User: A glutamine at the end of a helix, beside a β-strand, marks this site on the hydrogenase maturation factor HypA from Planctomycetales.

The target is: MHEMSLVQSLLGQVEALMREQQAESVVSIRVSVGRFSGVEPELFRSGYDTVVGLTPVRGAELELVDVPLESRCRACGRRFVHEQFRFECPSCRSRELDVERGEELILDSVTLEQAEESAVG

The starting nanobody is: QVQLQESGGGLVQPGGSLRLSCAASGFTFPIEAMGWFRQAPGKEREFVAASSWIDGSTNYADSVKGRFTISTDNAKNTVYLQMNSLNSGDTAVYYCAAEGEVPLNPNHRVPIEYWGQGTQVTVSS

Predicted structure:
């Protein structure tokens, strides 16, 4: 349910990009799935596979990239990837952190392919 | 009309050379890089070479380094691939690609890679 709504939103965005760029087809789509985004990658992929064939995006390969939780320490400025279940700076042990990545589902890139005709004879 | 127009493919003997050209026209976003990918029968498309129009850097796949040279004419939105010392492993459809970013919303720009229809290169013995 949640994943299906996100799939439909993604496909709408990609369809709009297709039209704006005058592409005939989409070759591939890369999506970052944050570990703390609340999105289950396998359910997202399943939803995508279920509906993509009914859209102009059909045939596009979906690449899902797992994005770990990443933060910047407010106390010392270090940027780090959280390991295991640690929510403290590995350098200074501060818990004053700004999460920078790992909480969202993000459309990273789209590969498009042009229409075949342009042949003048 | 958005278009990539490849040319220069063909049949060549092992050890021979070909020069591919690709002209971009009608793009609604600034092109930031152009390059080439290839696809042999039964294989996935693979990267060959790219040239950045931002800083002038070039990148090559390991399999073509020293044999292929990418060059650009930014005033004409055109990229070239000089292919020397060709061997049977270079047989493929070569696709021109153009890259840039488009806005999805005010805070999110999406990298777009736009591929042409390809030109066949065949290296025969």
């Amino acid at each position: 349910m949640h994943e299906m709504s996100l799939v439909q939103s993604l496909l709408g965005q990609v369809e709009a990009l297709m039209r704006e760029q005058q592409a005939e087809s989409v070759v591939s789509i890369r999506v970052s799935v944050g570990r703390f985004s609340g999105v289950e990658p396998e359910l997202f992929r399943s939803g995508y596979d279920t509906v993509v064939g009914l859209t102009p995006v059909r045939g596009a390969e979906l690449e899902l990239v797992d994005v770990p939780l990443e933060s910047r320490c407010r106390a010392c400025g270090r940027r780090f990837v959280h390991e295991q279940f640690r929510f403290e700076c590995p350098s200074c042990r501060s818990r004053e952190l700004d999460v920078e990545r790992g909480e969202e589902l993000i459309l990273d890139s789209v590969t498009l392919e042009q229409a075949e005709e342009s042949a003048v004879g | 009309q958005v278009q990539l127009q490849e040319s220069g493919g063909g049949l060549v003997q092992p050890g021979g050379s070909l020069r591919l050209s690709c002209a971009a026209s009608g793009f609604t976003f600034p092109i930031e890089a152009m390059g080439w990918f290839r696809q042999a029968p039964g294989k996935e498309r693979e990267f060959v070479a790219a040239s950045s129009w931002i800083d002038g850097s070039t990148n090559y796949a390991d399999s073509v380094k020293g044999r292929f040279t990418i060059s650009t004419d930014n005033a004409k939105n055109t990229v070239y691939l000089q292919m020397n010392s060709l061997n049977s492993g270079d047989t493929a459809v070569y696709y021109c690609a153009a890259e840039g970013e488009v806005p999805l919303n005010p805070n999110h720009r999406v990298p777009i890679e736009y591929w042409g229809q390809g030109t066949q290169v065949t290296v025969s013995s």

With each chain numbered sequentially, how do they meet?

Expert: The glutamine is target Q21, touched by binder V2, T28, F29 and Y114. Binder residues 111 to 115 pair backbones with the target strand around V110 and L112. All structures and binding effects here come from calculation, not experiment.

User: Each step alters the incumbent, the best design so far. What does T28L+H108F+Y114V do?

Expert: Predicted affinity decreases sharply, leaving no reliable pose. The substitutions remove side chains that hydrogen-bond to target Q21 and L107, plus a ring lying against Q21, A23, L112 and Q114. Any could matter.

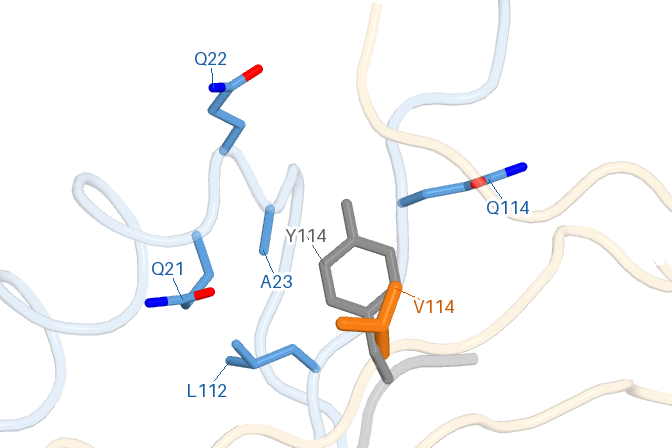
Y114V overlaid on the earlier pose near target Q21 and L112, with old side chains gray, new ones orange and target residues blue. In every panel, a dashed line is a polar contact in that particular model; only those that persist from model to model count as bonds in the text.

User: And F29Y+V102N+E113D?

Expert: Modelled affinity decreases steeply, with no dependable placement. Binder F29 gains a hydroxyl beside target Q21, and V102 turns polar near L17. Aspartate at 113 may suit strand pairing poorly.

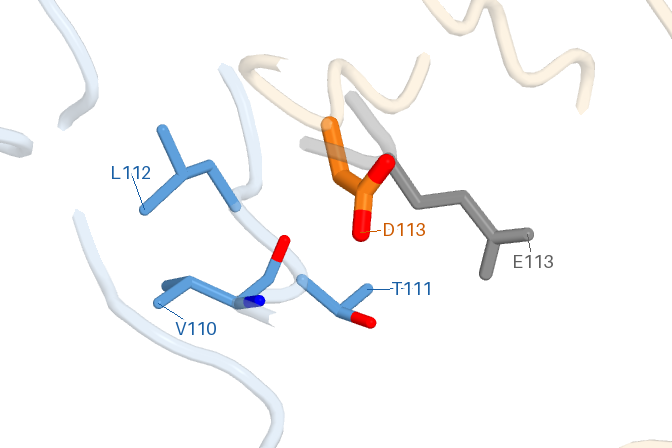
E113D overlaid on the earlier pose beside target V110, T111 and L112.

User: What about T28G+F29I, both in CDR1?

Expert: Expected affinity decreases greatly, and the pose is uncertain. The hydroxyl and ring that meet target Q21 both disappear, suggesting that at least one is important.

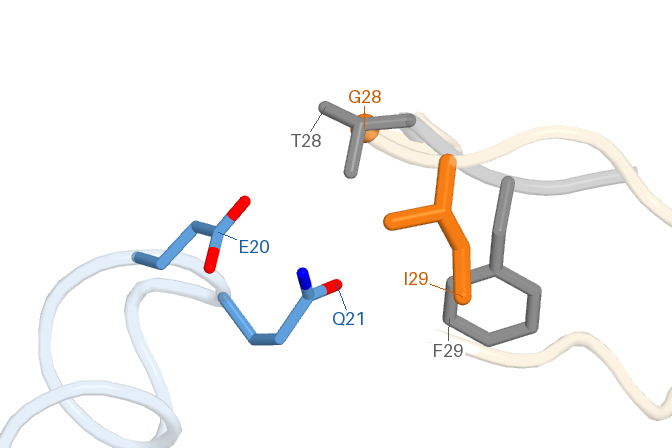
T28G+F29I near target E20 and Q21.

User: What follows from V102Y+V110W?

Expert: A large decrease in predicted affinity, without a trustworthy pose. Binder V102 grazes target L17 and Q21, while binder V110 rests on L107 and S109. Large rings may crowd either spot.

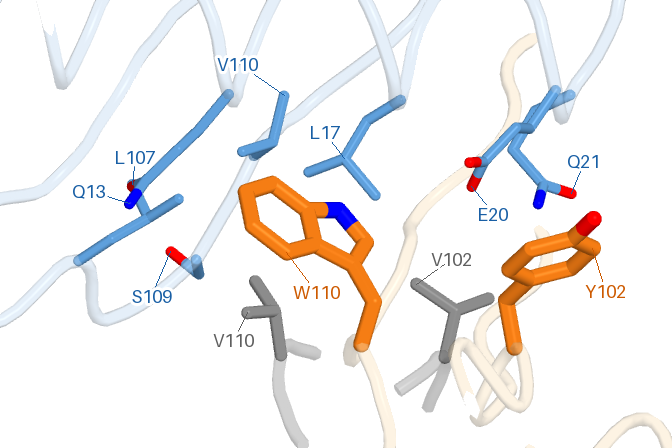
V102Y+V110W overlaid on the earlier pose near target L17, Q21, L107 and S109.

User: How does V110L+P111L fare?

Expert: Predicted affinity increases, making this the incumbent. Binder L110 keeps the valine's contacts. Binder L111 retains the backbone bond to target V110, adds one to D108 and touches S109. Leucine has the backbone NH that proline lacks, which plausibly extends the pairing. Binder H108 shifts from target L107 to E104 and I106, and binder L104 leaves Q13.

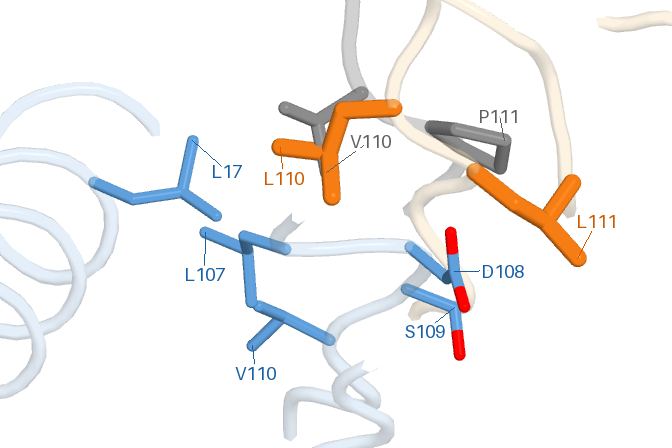
V110L+P111L along target L107 to V110.

User: And R109P+L110V?

Expert: Computed affinity increases, so both carry forward. Proline, like the arginine, only brushes target L107 and D108, but may stiffen CDR3. The restored valine still meets L107 and S109, and binder L104 regains Q13.

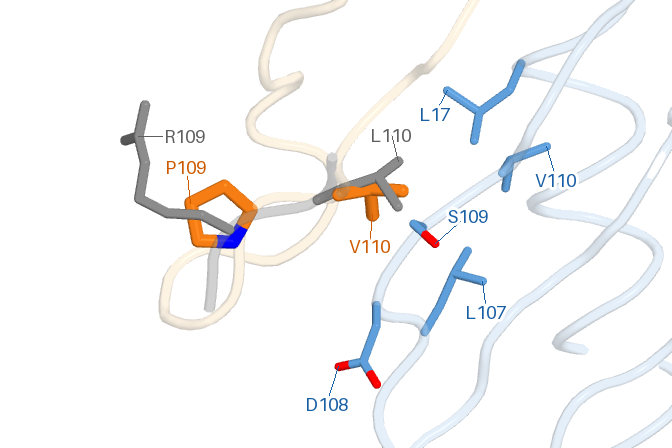
R109P+L110V beside target L107, D108 and S109.

User: What happens with F29N+L104F?

Expert: Modelled affinity decreases heavily. Binder F104 reaches target A16 and L17 as well as Q13, but N29 makes no lasting contact, and binder T28 and V2 let go of Q21. Loosening there may outweigh the added helix contact.

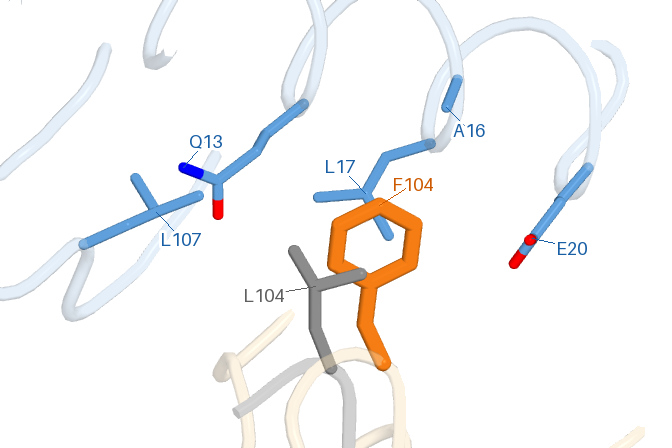
L104F near target Q13, A16 and L17.

User: What about L111Y+E113L+Y114Q?

Expert: Expected affinity decreases markedly, and no convincing pose emerges. Binder 111 and 113 pair through their backbones, which these side chains could still allow, so losing the Y114 ring against target Q21 and L112 is a plausible, unisolated cause.

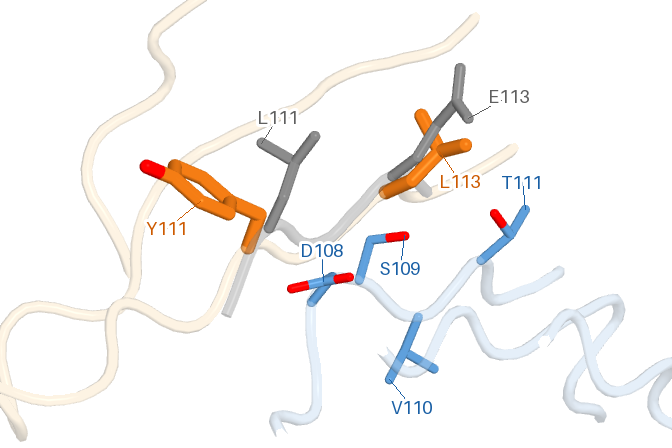
L111Y+E113L overlaid on the earlier pose along target D108 to T111.

User: And T28Q+H108I+V110K?

Expert: The predicted decrease in affinity is large, with placement unresolved. Binder T28 bonds to target E20 and Q21 in the incumbent, and H108 to E104. Glutamine changes the reach, isoleucine lacks a polar group, and lysine brings charge beside greasy target L107.

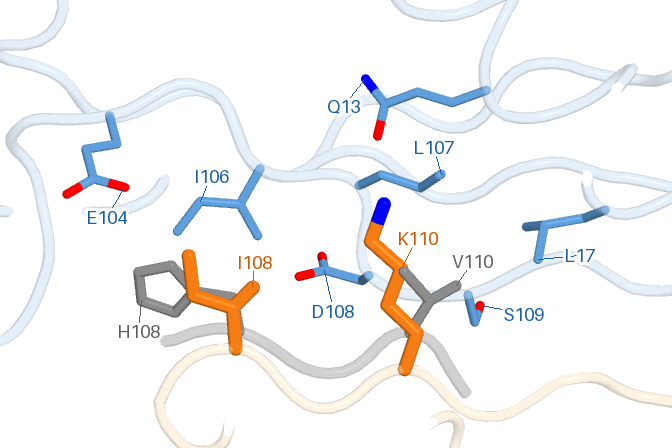
H108I+V110K overlaid on the earlier pose near target E104, I106 and L107.

User: What does T28S+L111E+E113I give?

Expert: Predicted affinity is about level, so the incumbent stays. Serine keeps the bond to target Q21, though not E20. Binder E111 adds a salt bridge to target R30 and a hydrogen bond to S109, perhaps offset by the cost of shedding water. Backbone pairing survives at both 111 and 113.

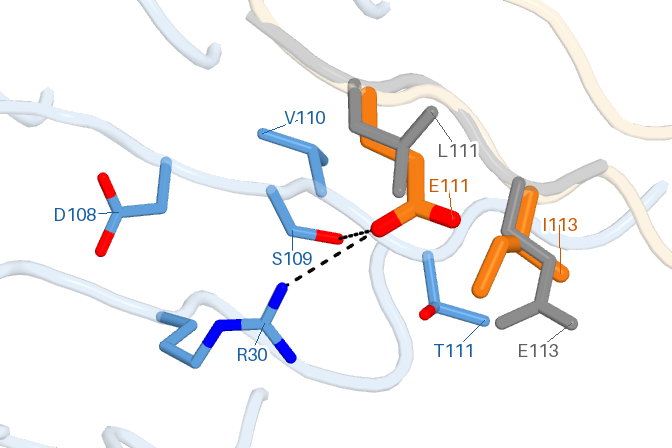
L111E+E113I near target R30, S109 and T111.

User: And L104I+E113K?

Expert: Computed affinity hardly moves, and neither is kept. Binder I104 trades target Q13 for L17. K113 keeps the backbone bonds and the contact with target T111, suggesting that charge matters little here.

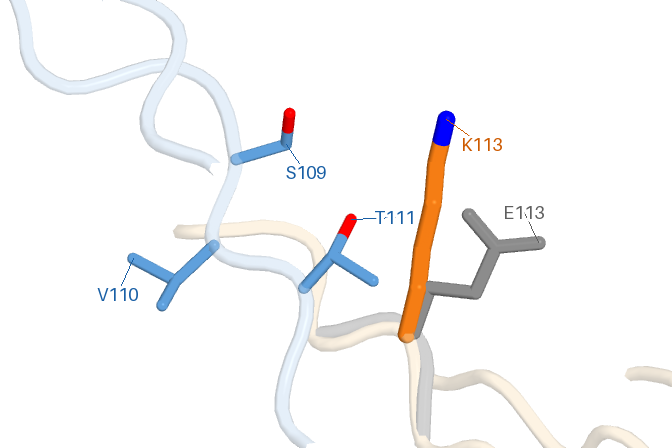
E113K beside target S109, V110 and T111.

User: What comes of W53M+P103R+E113H?

Expert: Modelled affinity increases, giving a new incumbent. Binder 53 and 103 make no sustained target contact before or after, and H113 pairs as glutamate does. Binder H108 swaps target E104 for the L107 backbone, Y114 bonds to the Q22 backbone, and W115 reaches target E113. The contacts don't show which substitution is responsible.

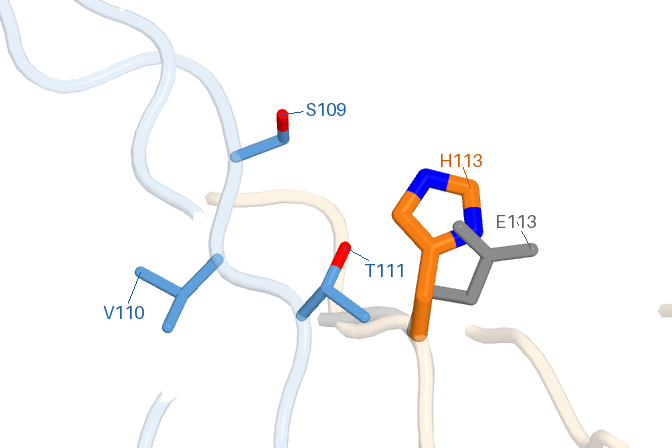
E113H beside target S109, V110 and T111.

User: How about F29K+V110I?

Expert: Expected affinity decreases drastically, and the pose becomes doubtful. A flexible charge replaces the ring against target Q21. Isoleucine adds little bulk beside L107, where leucine is tolerated, so binder 29 seems the likelier cause.

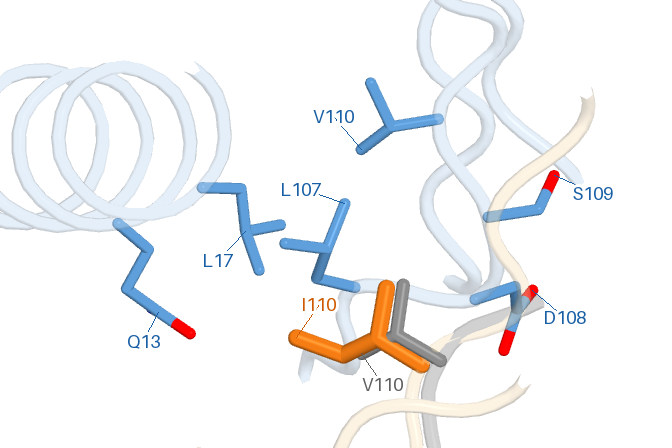
V110I near target L107 and S109.

User: And F27Y+H113E?

Expert: Predicted affinity decreases substantially. Binder E113 keeps the pairing and hydrogen-bonds to target T111, but Y27 loses the phenylalanine's faint touch on Q21, and binder V2 releases Q21 and Q22. Earlier incumbents carry E113, which casts suspicion on the tyrosine.

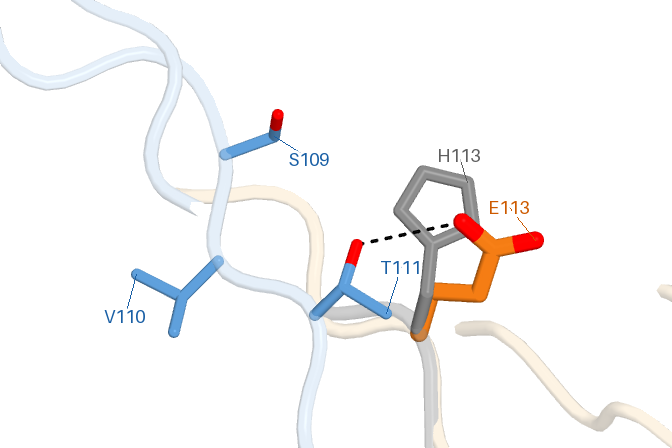
H113E beside target S109, V110 and T111.

User: What does F29H+H108R do?

Expert: Computed affinity decreases severely, with no credible pose. Binder 29 becomes more polar against target Q21, and a long, charged arginine replaces the histidine fitted against I106 and L107. Either might be disruptive.

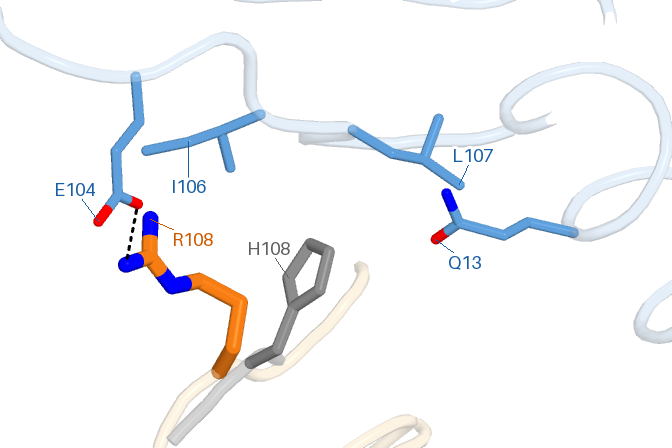
H108R near target E104, I106 and L107.

User: Which design is best overall?

Expert: The one carrying W53M+P103R+R109P+P111L+E113H, with a confidently modelled interface and a large increase in predicted affinity over the start.

Its sequence is: QVQLQESGGGLVQPGGSLRLSCAASGFTFPIEAMGWFRQAPGKEREFVAASSMIDGSTNYADSVKGRFTISTDNAKNTVYLQMNSLNSGDTAVYYCAAEGEVRLNPNHPVLIHYWGQGTQVTVSS

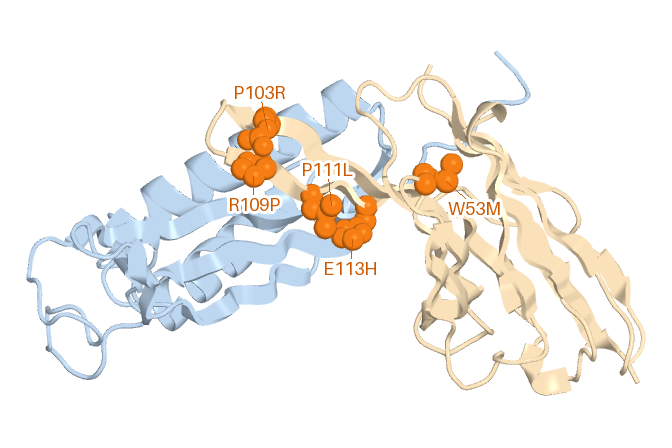
The final complex, with the target pale blue, the binder pale orange and side chains that differ from the start as orange spheres.

User: So what does this target want?

Expert: The predictions favor backbone pairing with target D108, V110, L112 and Q114, through binder 111, 113 and 115. Binder 111 appears to want a free NH, as leucine or glutamate supplies, while 113 accepts varied side chains, with histidine in the best design. Around target Q21, they favor binder F27, F29, Y114 and a small hydroxyl at 28. Aliphatic residues at binder 102, 104 and 112 cover target L17, while binder H108 and a modest aliphatic at 110 meet I106 and L107.

They disfavor replacing binder F29, H108 or Y114, and putting a large ring or a charge at binder 110, though each of these is tested only alongside other substitutions.